A histidine at the end of a helix is the landmark of this site on L-lactate dehydrogenase, with small hydrophobic residues on one side and arginines on the other. A 63-residue minibinder covers it and pairs its first strand with the target's C-terminal tail. All structures and effects described here are computed predictions about the interface, not measurements.

Target sequence: MTVSRTPRIVIIGAGAVGADTAYTLYLRERAPDIVLVDIDAQRARGEALDMQHGQALAGGSRVRAGNYADCAGAAIVIITAGAAQKPGQTREALLERNADIMATIVTEAERYMDPETVLLIATNPVDTLAQVAARHARRPASRVIGSGTVLDSARLRWALGEALAVDARHVHAHVIGEHGDSELVAWSHAHVAGAPIELPAAQCEEIARATRNGAYEVIAAKGHTSYAIALSLDRICAAILNDDHAILTVSTHLDGAYGIDDLYLSVPCVVGRAGIERVIELTLNADERAALARSAAVLRERIVQPVTC

Starting binder: SPRRKRPPIILLLTGDDGRRLFKVFWHDADDDLRTRVFPVPRDNAADTAAAQREAKRFARRLL

Computed backbone of the complex, before any changes:
């Protein structure tokens, strides 16, 4: 098989998510060249140097600080940069700042990125910011991917695995919709070994609630979340670099599927070297269809109908 | 090589002062990122609709 892309990954943003993602990729040997870029060059340099100190104990990956020119030849550019939500600040005020940041970053990165590079967005609110990124990018929407509900689906699978006393990796379950309060569990497609989830309805409702709210306890204790999102980003990177054709609930551009037009949100997608290769259109029951439509409506309020060429 | 023209995007946002606004993002002839804000003076349907119309009118002129 022919490798068609350089194995460089560039991470734009060296905050907690970006640094832990770089370290996860480094330990996993996901790519030989991992580059951290941050507007605070000292932070990017410090994070890279700290990882470099462990190089004699690590594998074949190398981490360094760099700049936007390092996006040339990258297989994947991951954007984690954004303003942190402050106490008392609404998520909508955060959106304005992060929309400006995202537009600026994508504009600069596109000066250097090759046409085949996949742009992976993790900055919150991720569905809206992935759509902002796609609108500023010079690549098809299939190469602009939001982290979506991959983390939420992983939390759900972990909680179900604990409740059912099975390894979480054997749990089939998806969180779809907005990465936020209006997400939903596709219960009609949840199973273990082809068997429906065998838990009392009240326990399933509590697990869904805990999954939706999964970050709040962690943030209360340590001020941020970074480890599980880093694993989620690594899993997406693996799918792209290895051409896995993995099914992941990434945030993707919908334009017809699920009755949703021109909007980013999470549904199961086949992910491979080309980015989003196919949307998997689940047959949802009536309640699930209504919940997904409500989730899409929440996201639609943030993005005014585009002005077309 | 020819560059693909990027259409404008309009977002409904809340600014630092808590007031609603529409923000238009586009790239000018030099491919530089530009933005413009259309504030919603009061949180009511008439002012929101008026600001949205102005943002859309502005964005159409960029096409």
């Amino acid at each position: 098989m022919t490798v068609s892309r350089t194995p460089r990954i560039v991470i734009i943003g060296a905050g907690a998510v970006g640094a832990d993602t770089a370290y996860t990729l480094y330990l996993r040997e996901r790519a030989p060249d991992i580059v951290l870029v941050d507007i605070d060059a000292q932070r990017a340099r410090g994070e890279a140097l700290d990882m470099q100190h462990g190089q004699a104990l690590a594998g074949g990956s190398r981490v360094r600080a760099g700049n936007y020119a390092d996006c040339a030849g990258a297989a994947i550019v991951i954007i984690t940069a954004g303003a942190a939500q402050k106490p008392g600040q609404t998520r909508e005020a955060l959106l304005e700042r992060n929309a400006d940041i995202m537009a600026t970053i994508v504009t600069e990165a596109e000066r250097y990125m090759d046409p085949e590079t996949v742009l992976l967005i993790a900055t919150n609110p991720v569905d809206t910011l992935a759509q902002v990124a796609a609108r500023h990018a010079r690549r098809p929407a299939s190469r602009v991917i939001g982290s979506g509900t991959v983390l939420d689906s992983a939390r759900l699978r972990w909680a179900l695995g604990e409740a059912l006393a099975v390894d979480a990796r054997h749990v089939h379950a998806h969180v779809i919709g907005e990465h936020g309060d209006s997400e939903l569990v596709a219960w009609s497609h949840a199973h273990v070994a082809g068997a429906p989830i065998e838990l009392p309805a009240a326990q399933c409702e509590e697990i869904a609630r805990a999954t939706r709210n999964g970050a709040y306890e962690v943030i209360a204790a340590k001020g941020h979340t970074s480890y599980a999102i880093a694993l989620s980003l690594d899993r997406i990177c693996a799918a792209i670099l290895n051409d896995d054709h993995a099914i992941l609930t990434v945030s993707t551009h919908l334009d017809g599927a699920y009755g949703i037009d021109d909007l980013y949100l999470s549904v199961p997608c086949v992910v491979g070297r080309a980015g989003i290769e196919r949307v998997i259109e689940l047959t949802l029951n009536a309640d699930e269809r209504a919940a997904l439509a409500r989730s899409a409506a929440v996201l639609r309020e943030r993005i005014v109908q585009p002005v077309t060429c | 090589s020819p560059r693909r023209k990027r259409p404008p995007i309009i977002l409904l946002l809340t600014g630092d002062d808590g007031r609603r606004l529409f923000k238009v993002f586009w790239h000018d002839a030099d491919d530089d990122l530009r933005t413009r804000v259309f504030p919603v003076p009061r949180d009511n349907a008439a002012d929101t609709a008026a600001a949205q119309r102005e943002a859309k009118r502005f964005a159409r002129r960029l096409l």

The first variant changes G to H at position 15, on the binder's first strand, where glycine only grazes the target's A93 and E96. The change is predicted to be harmless but brings no gain, so the start remains the current lead. Histidine just brushes E96, apparently adding little, and binder residues R3 and L63 lose contact with target R138 and T308, respectively.

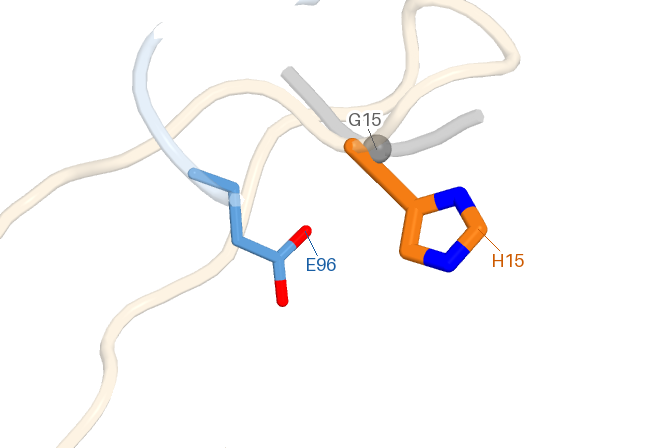
G to H at position 15 beside target E96, with the old side chain gray, the new one orange and target residues blue. The close-ups each come from a single predicted structure, whose polar contacts are dashed; the text goes by what most predictions agree on, which may be fewer bonds.

On the same strand, L13 rests against the target's helical L95 and E96. Changing L to R at position 13 is predicted to destabilize the complex severely. The variant has no reliable placement on the target. Although acidic residues are nearby, arginine probably cannot replace leucine's nonpolar fit against the helix.

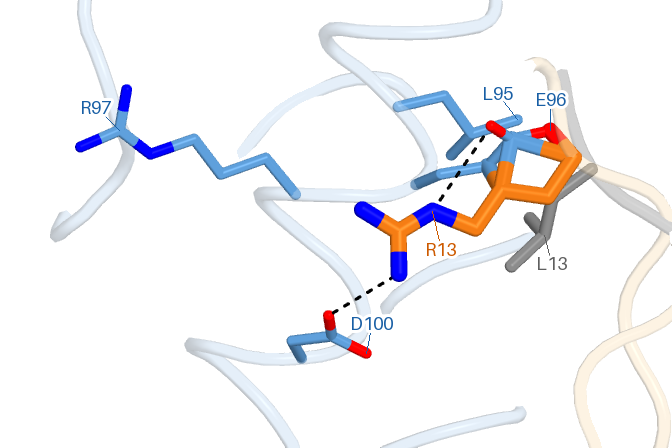
L to R at position 13, with target L95, E96, R97 and D100.

Next door, L12 forms a backbone hydrogen bond with target R302. L to F at position 12 is predicted to boost binding greatly, and this variant becomes the current lead. Phenylalanine keeps the bond and also lies against R302, plausibly because a flat ring suits arginine's long side chain and planar tip. Elsewhere, binder D16 gains a hydrogen bond to target Q89, and binder K23 settles against target E96.

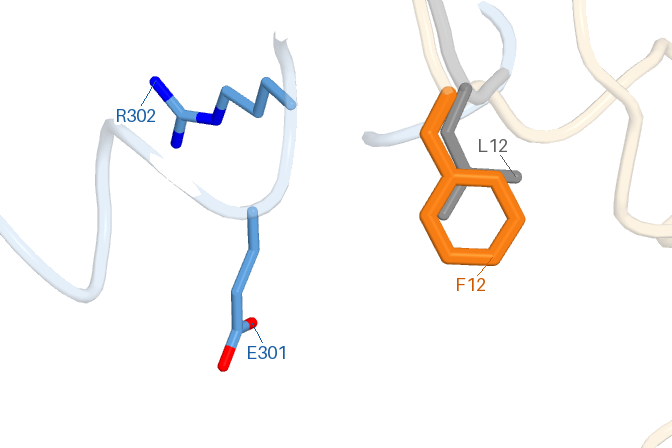
L to F at position 12, with target E301 and R302.

I to Y at position 10 replaces a first-strand residue that pairs its backbone with target V304 and contacts both V304 and V307. The predicted effect is strongly negative. No dependable bound arrangement emerges, but a likely explanation is that the ring is too bulky to sit by these valines while the backbones stay paired.

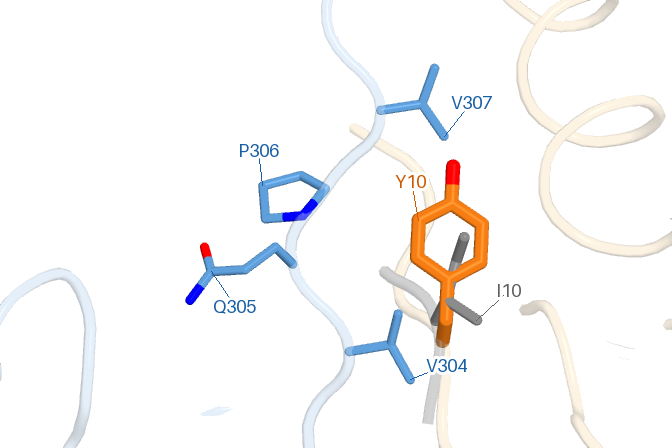
I to Y at position 10, with target V304, Q305, P306 and V307.

F to D at position 12 swaps the ring lying along target R302 for a carboxylate. This is predicted to diminish binding. Aspartate retains the backbone bond and still touches R302, but forms no salt bridge with it. A broad surface seems to be worth more here than an opposite charge.

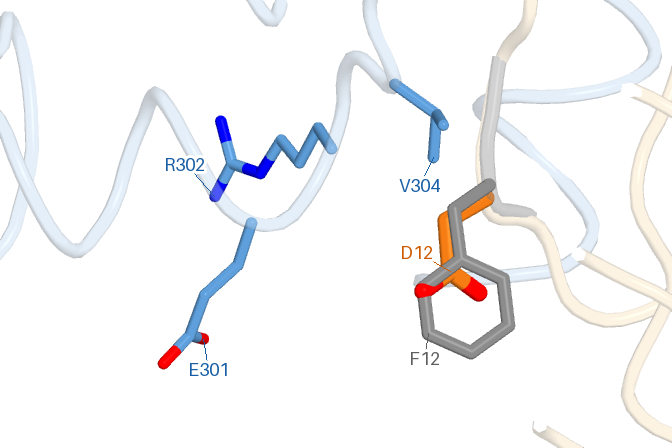
F to D at position 12, with target E301, R302 and V304.

I to F at position 10 alters the isoleucine beside target V304 and V307, and is predicted to be very harmful. As with tyrosine, the binder cannot be placed with confidence. Since phenylalanine has no hydroxyl, the shared problem is probably ring size, or the loss of isoleucine's strand-favoring branched shape.

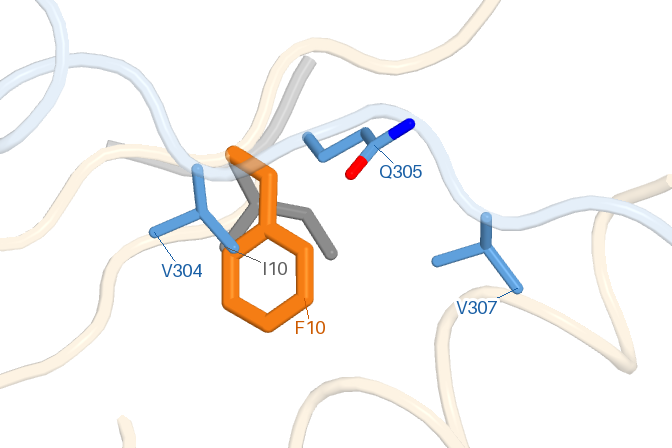
I to F at position 10, with target V304, Q305 and V307.

In the current lead, R3 in the binder's N-terminal loop makes a salt bridge to target E110 and hydrogen bonds to the backbones of E110 and M113. It also leans on target R138, close to the positive charges of both R138 and R139. R to A at position 3 has a neutral predicted effect and is not kept. Alanine retains only a faint touch on R138. Perhaps the lost attractions and the relieved repulsion cancel, or this end is too mobile to contribute much.

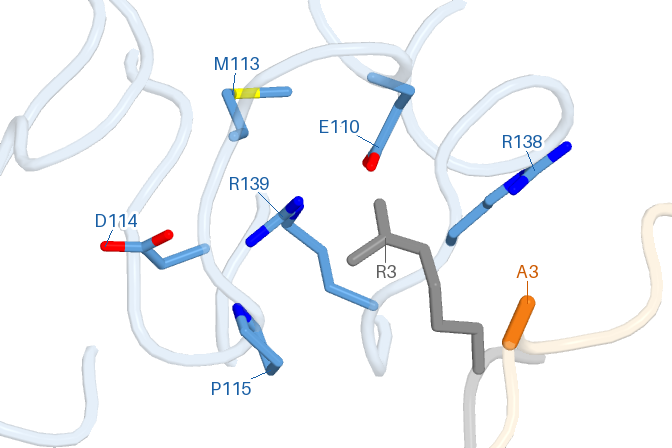
R to A at position 3, with target E110, M113, R138 and R139.

Early in the first strand, I9 sits against the target's helical V132 and R135. I to M at position 9 is predicted to stabilize the complex, so M9 joins F12 in the current lead. Methionine keeps both contacts and adds target Q131, suggesting that a longer, flexible side chain follows this helix surface better.

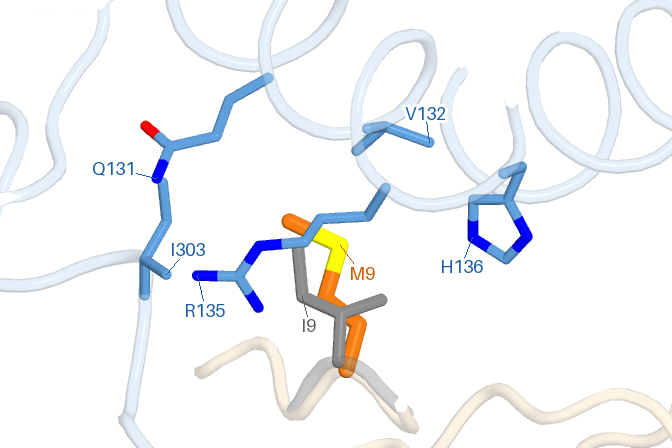
I to M at position 9, with target Q131, V132, R135, H136 and I303.

On the binder's second strand, F25 covers target A99, D100, A103 and the landmark histidine, H136. F to K at position 25 is predicted to diminish binding sharply. There is no trustworthy model of the new contacts. The small alanines presumably leave a space that a ring fills well, and where lysine would partly bury its charge.

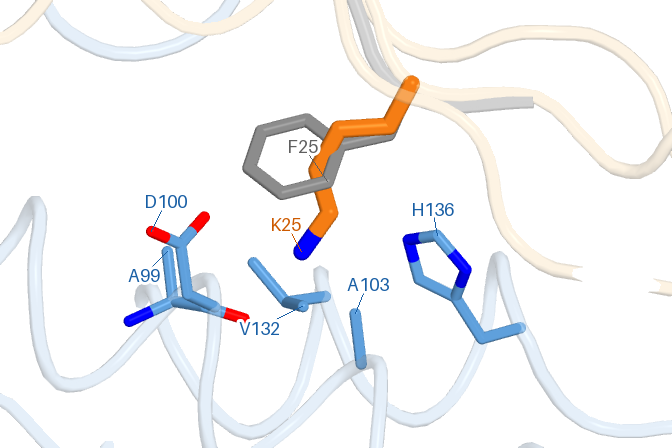
F to K at position 25, laid onto the earlier design's pose, with target A99, D100, A103 and H136.

The binder's loop residue R6 hydrogen bonds to the backbone of target H136 and touches H136 and R138, despite sharing the latter's charge. For R to Y at position 6, the predicted effect is negative. Tyrosine preserves the hydrogen bond and contacts R135, H136 and A137, but leaves R138. That loss may matter, though the contacts do not clearly explain the result.

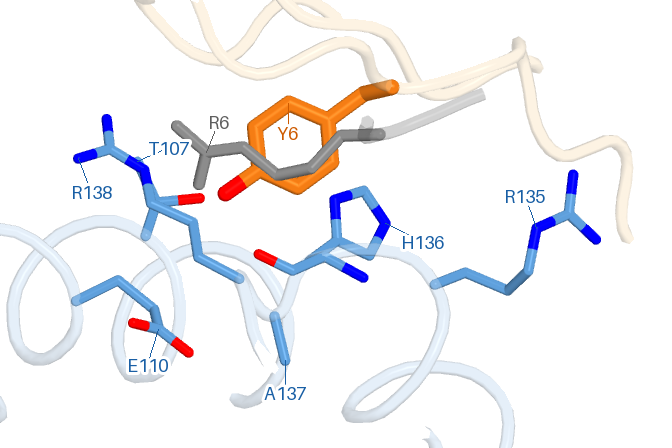
R to Y at position 6, with target R135, H136, A137 and R138.

R to L at position 4 changes another loop arginine that rests on target R138. It is predicted to be harmless, and the current lead stays as it is. Leucine makes no lasting contact with the target, which suggests that R4 contributes little.

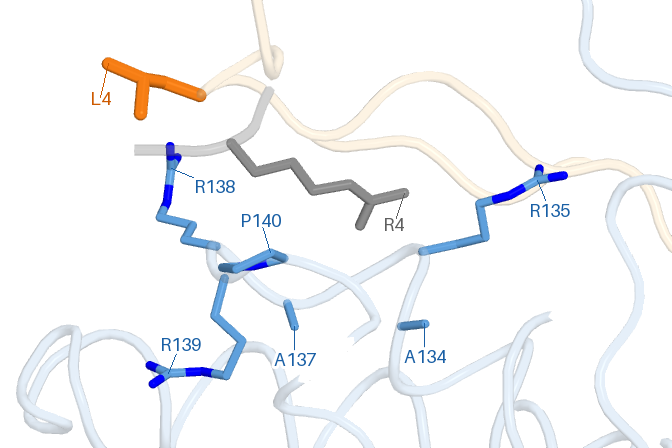
R to L at position 4, with target R135, A137, R138 and R139.

G to Y at position 15 puts a large ring where glycine skims target A93 and E96. The change is predicted to be very harmful. Yet tyrosine contacts A93 and hydrogen bonds to E96, while binder D16 picks up target T90 and binder L33 loses target T104. These shifts do not account for so large a drop. Since histidine is tolerated here, the larger ring may strain the fit.

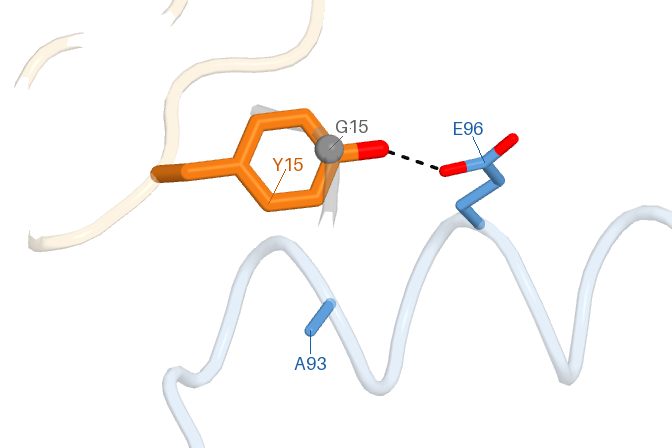
G to Y at position 15, with the old binder laid onto the new pose beside target A93 and E96.

F to Y at position 12 adds a hydroxyl to the ring against target R302. Predicted binding is essentially unchanged, and F12 stays. Tyrosine reproduces the backbone bond and the packing, supporting the idea that the ring itself is what counts.

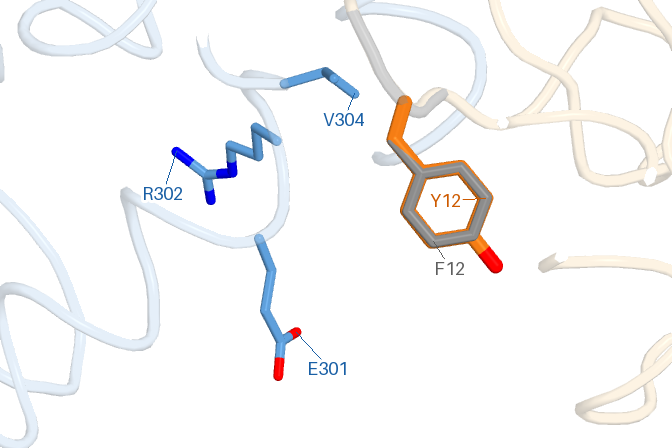
F to Y at position 12, with target E301, R302 and V304.

In the binder's helix, R60 hardly reaches target V307. R to Y at position 60 is predicted to be neither helpful nor harmful, and is not carried forward. Tyrosine lies against target V307 and C309, but extra contact with the tip of a possibly flexible tail appears to count for little.

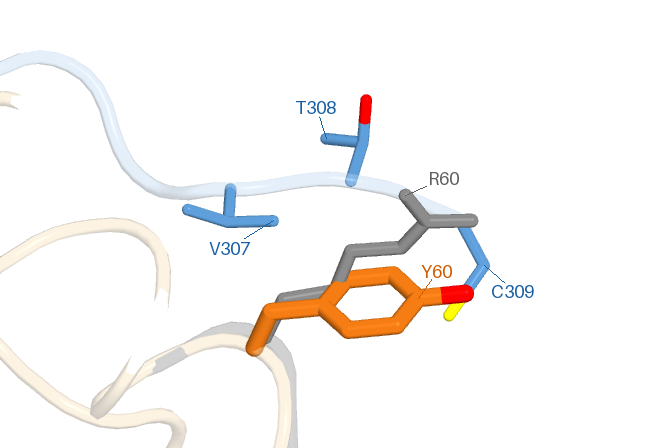
R to Y at position 60, with target V307, T308 and C309.

The best design overall combines L to F at position 12 with I to M at position 9. Its interface is modelled with confidence, and it is predicted to bind far better than the start.

Best binder: SPRRKRPPMILFLTGDDGRRLFKVFWHDADDDLRTRVFPVPRDNAADTAAAQREAKRFARRLL

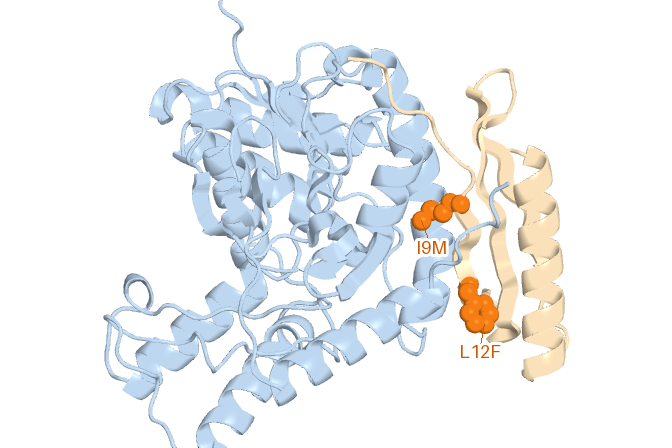
The whole final complex, with the target pale blue, the binder pale orange and the side chains that differ from the start as orange spheres.

For this target, the predictions favor a binder strand whose positions 10 and 12 pair with the backbone of target V304 and R302. Along it, they prefer flexible methionine at 9, compact isoleucine at 10, an aromatic ring at 12 and nonpolar leucine at 13. Around target H136, they favor phenylalanine at binder position 25 and arginine at 6. Salt bridges from binder K23, D31 and D32 border this core, though no variant tests them, while positions 3, 4 and 60 tolerate the changes tried.

The changes to avoid, by these predictions, are rings at position 10, positive charges replacing the hydrophobic residues at 13 and 25, aspartate replacing the ring at 12, and tyrosine at 6 or 15.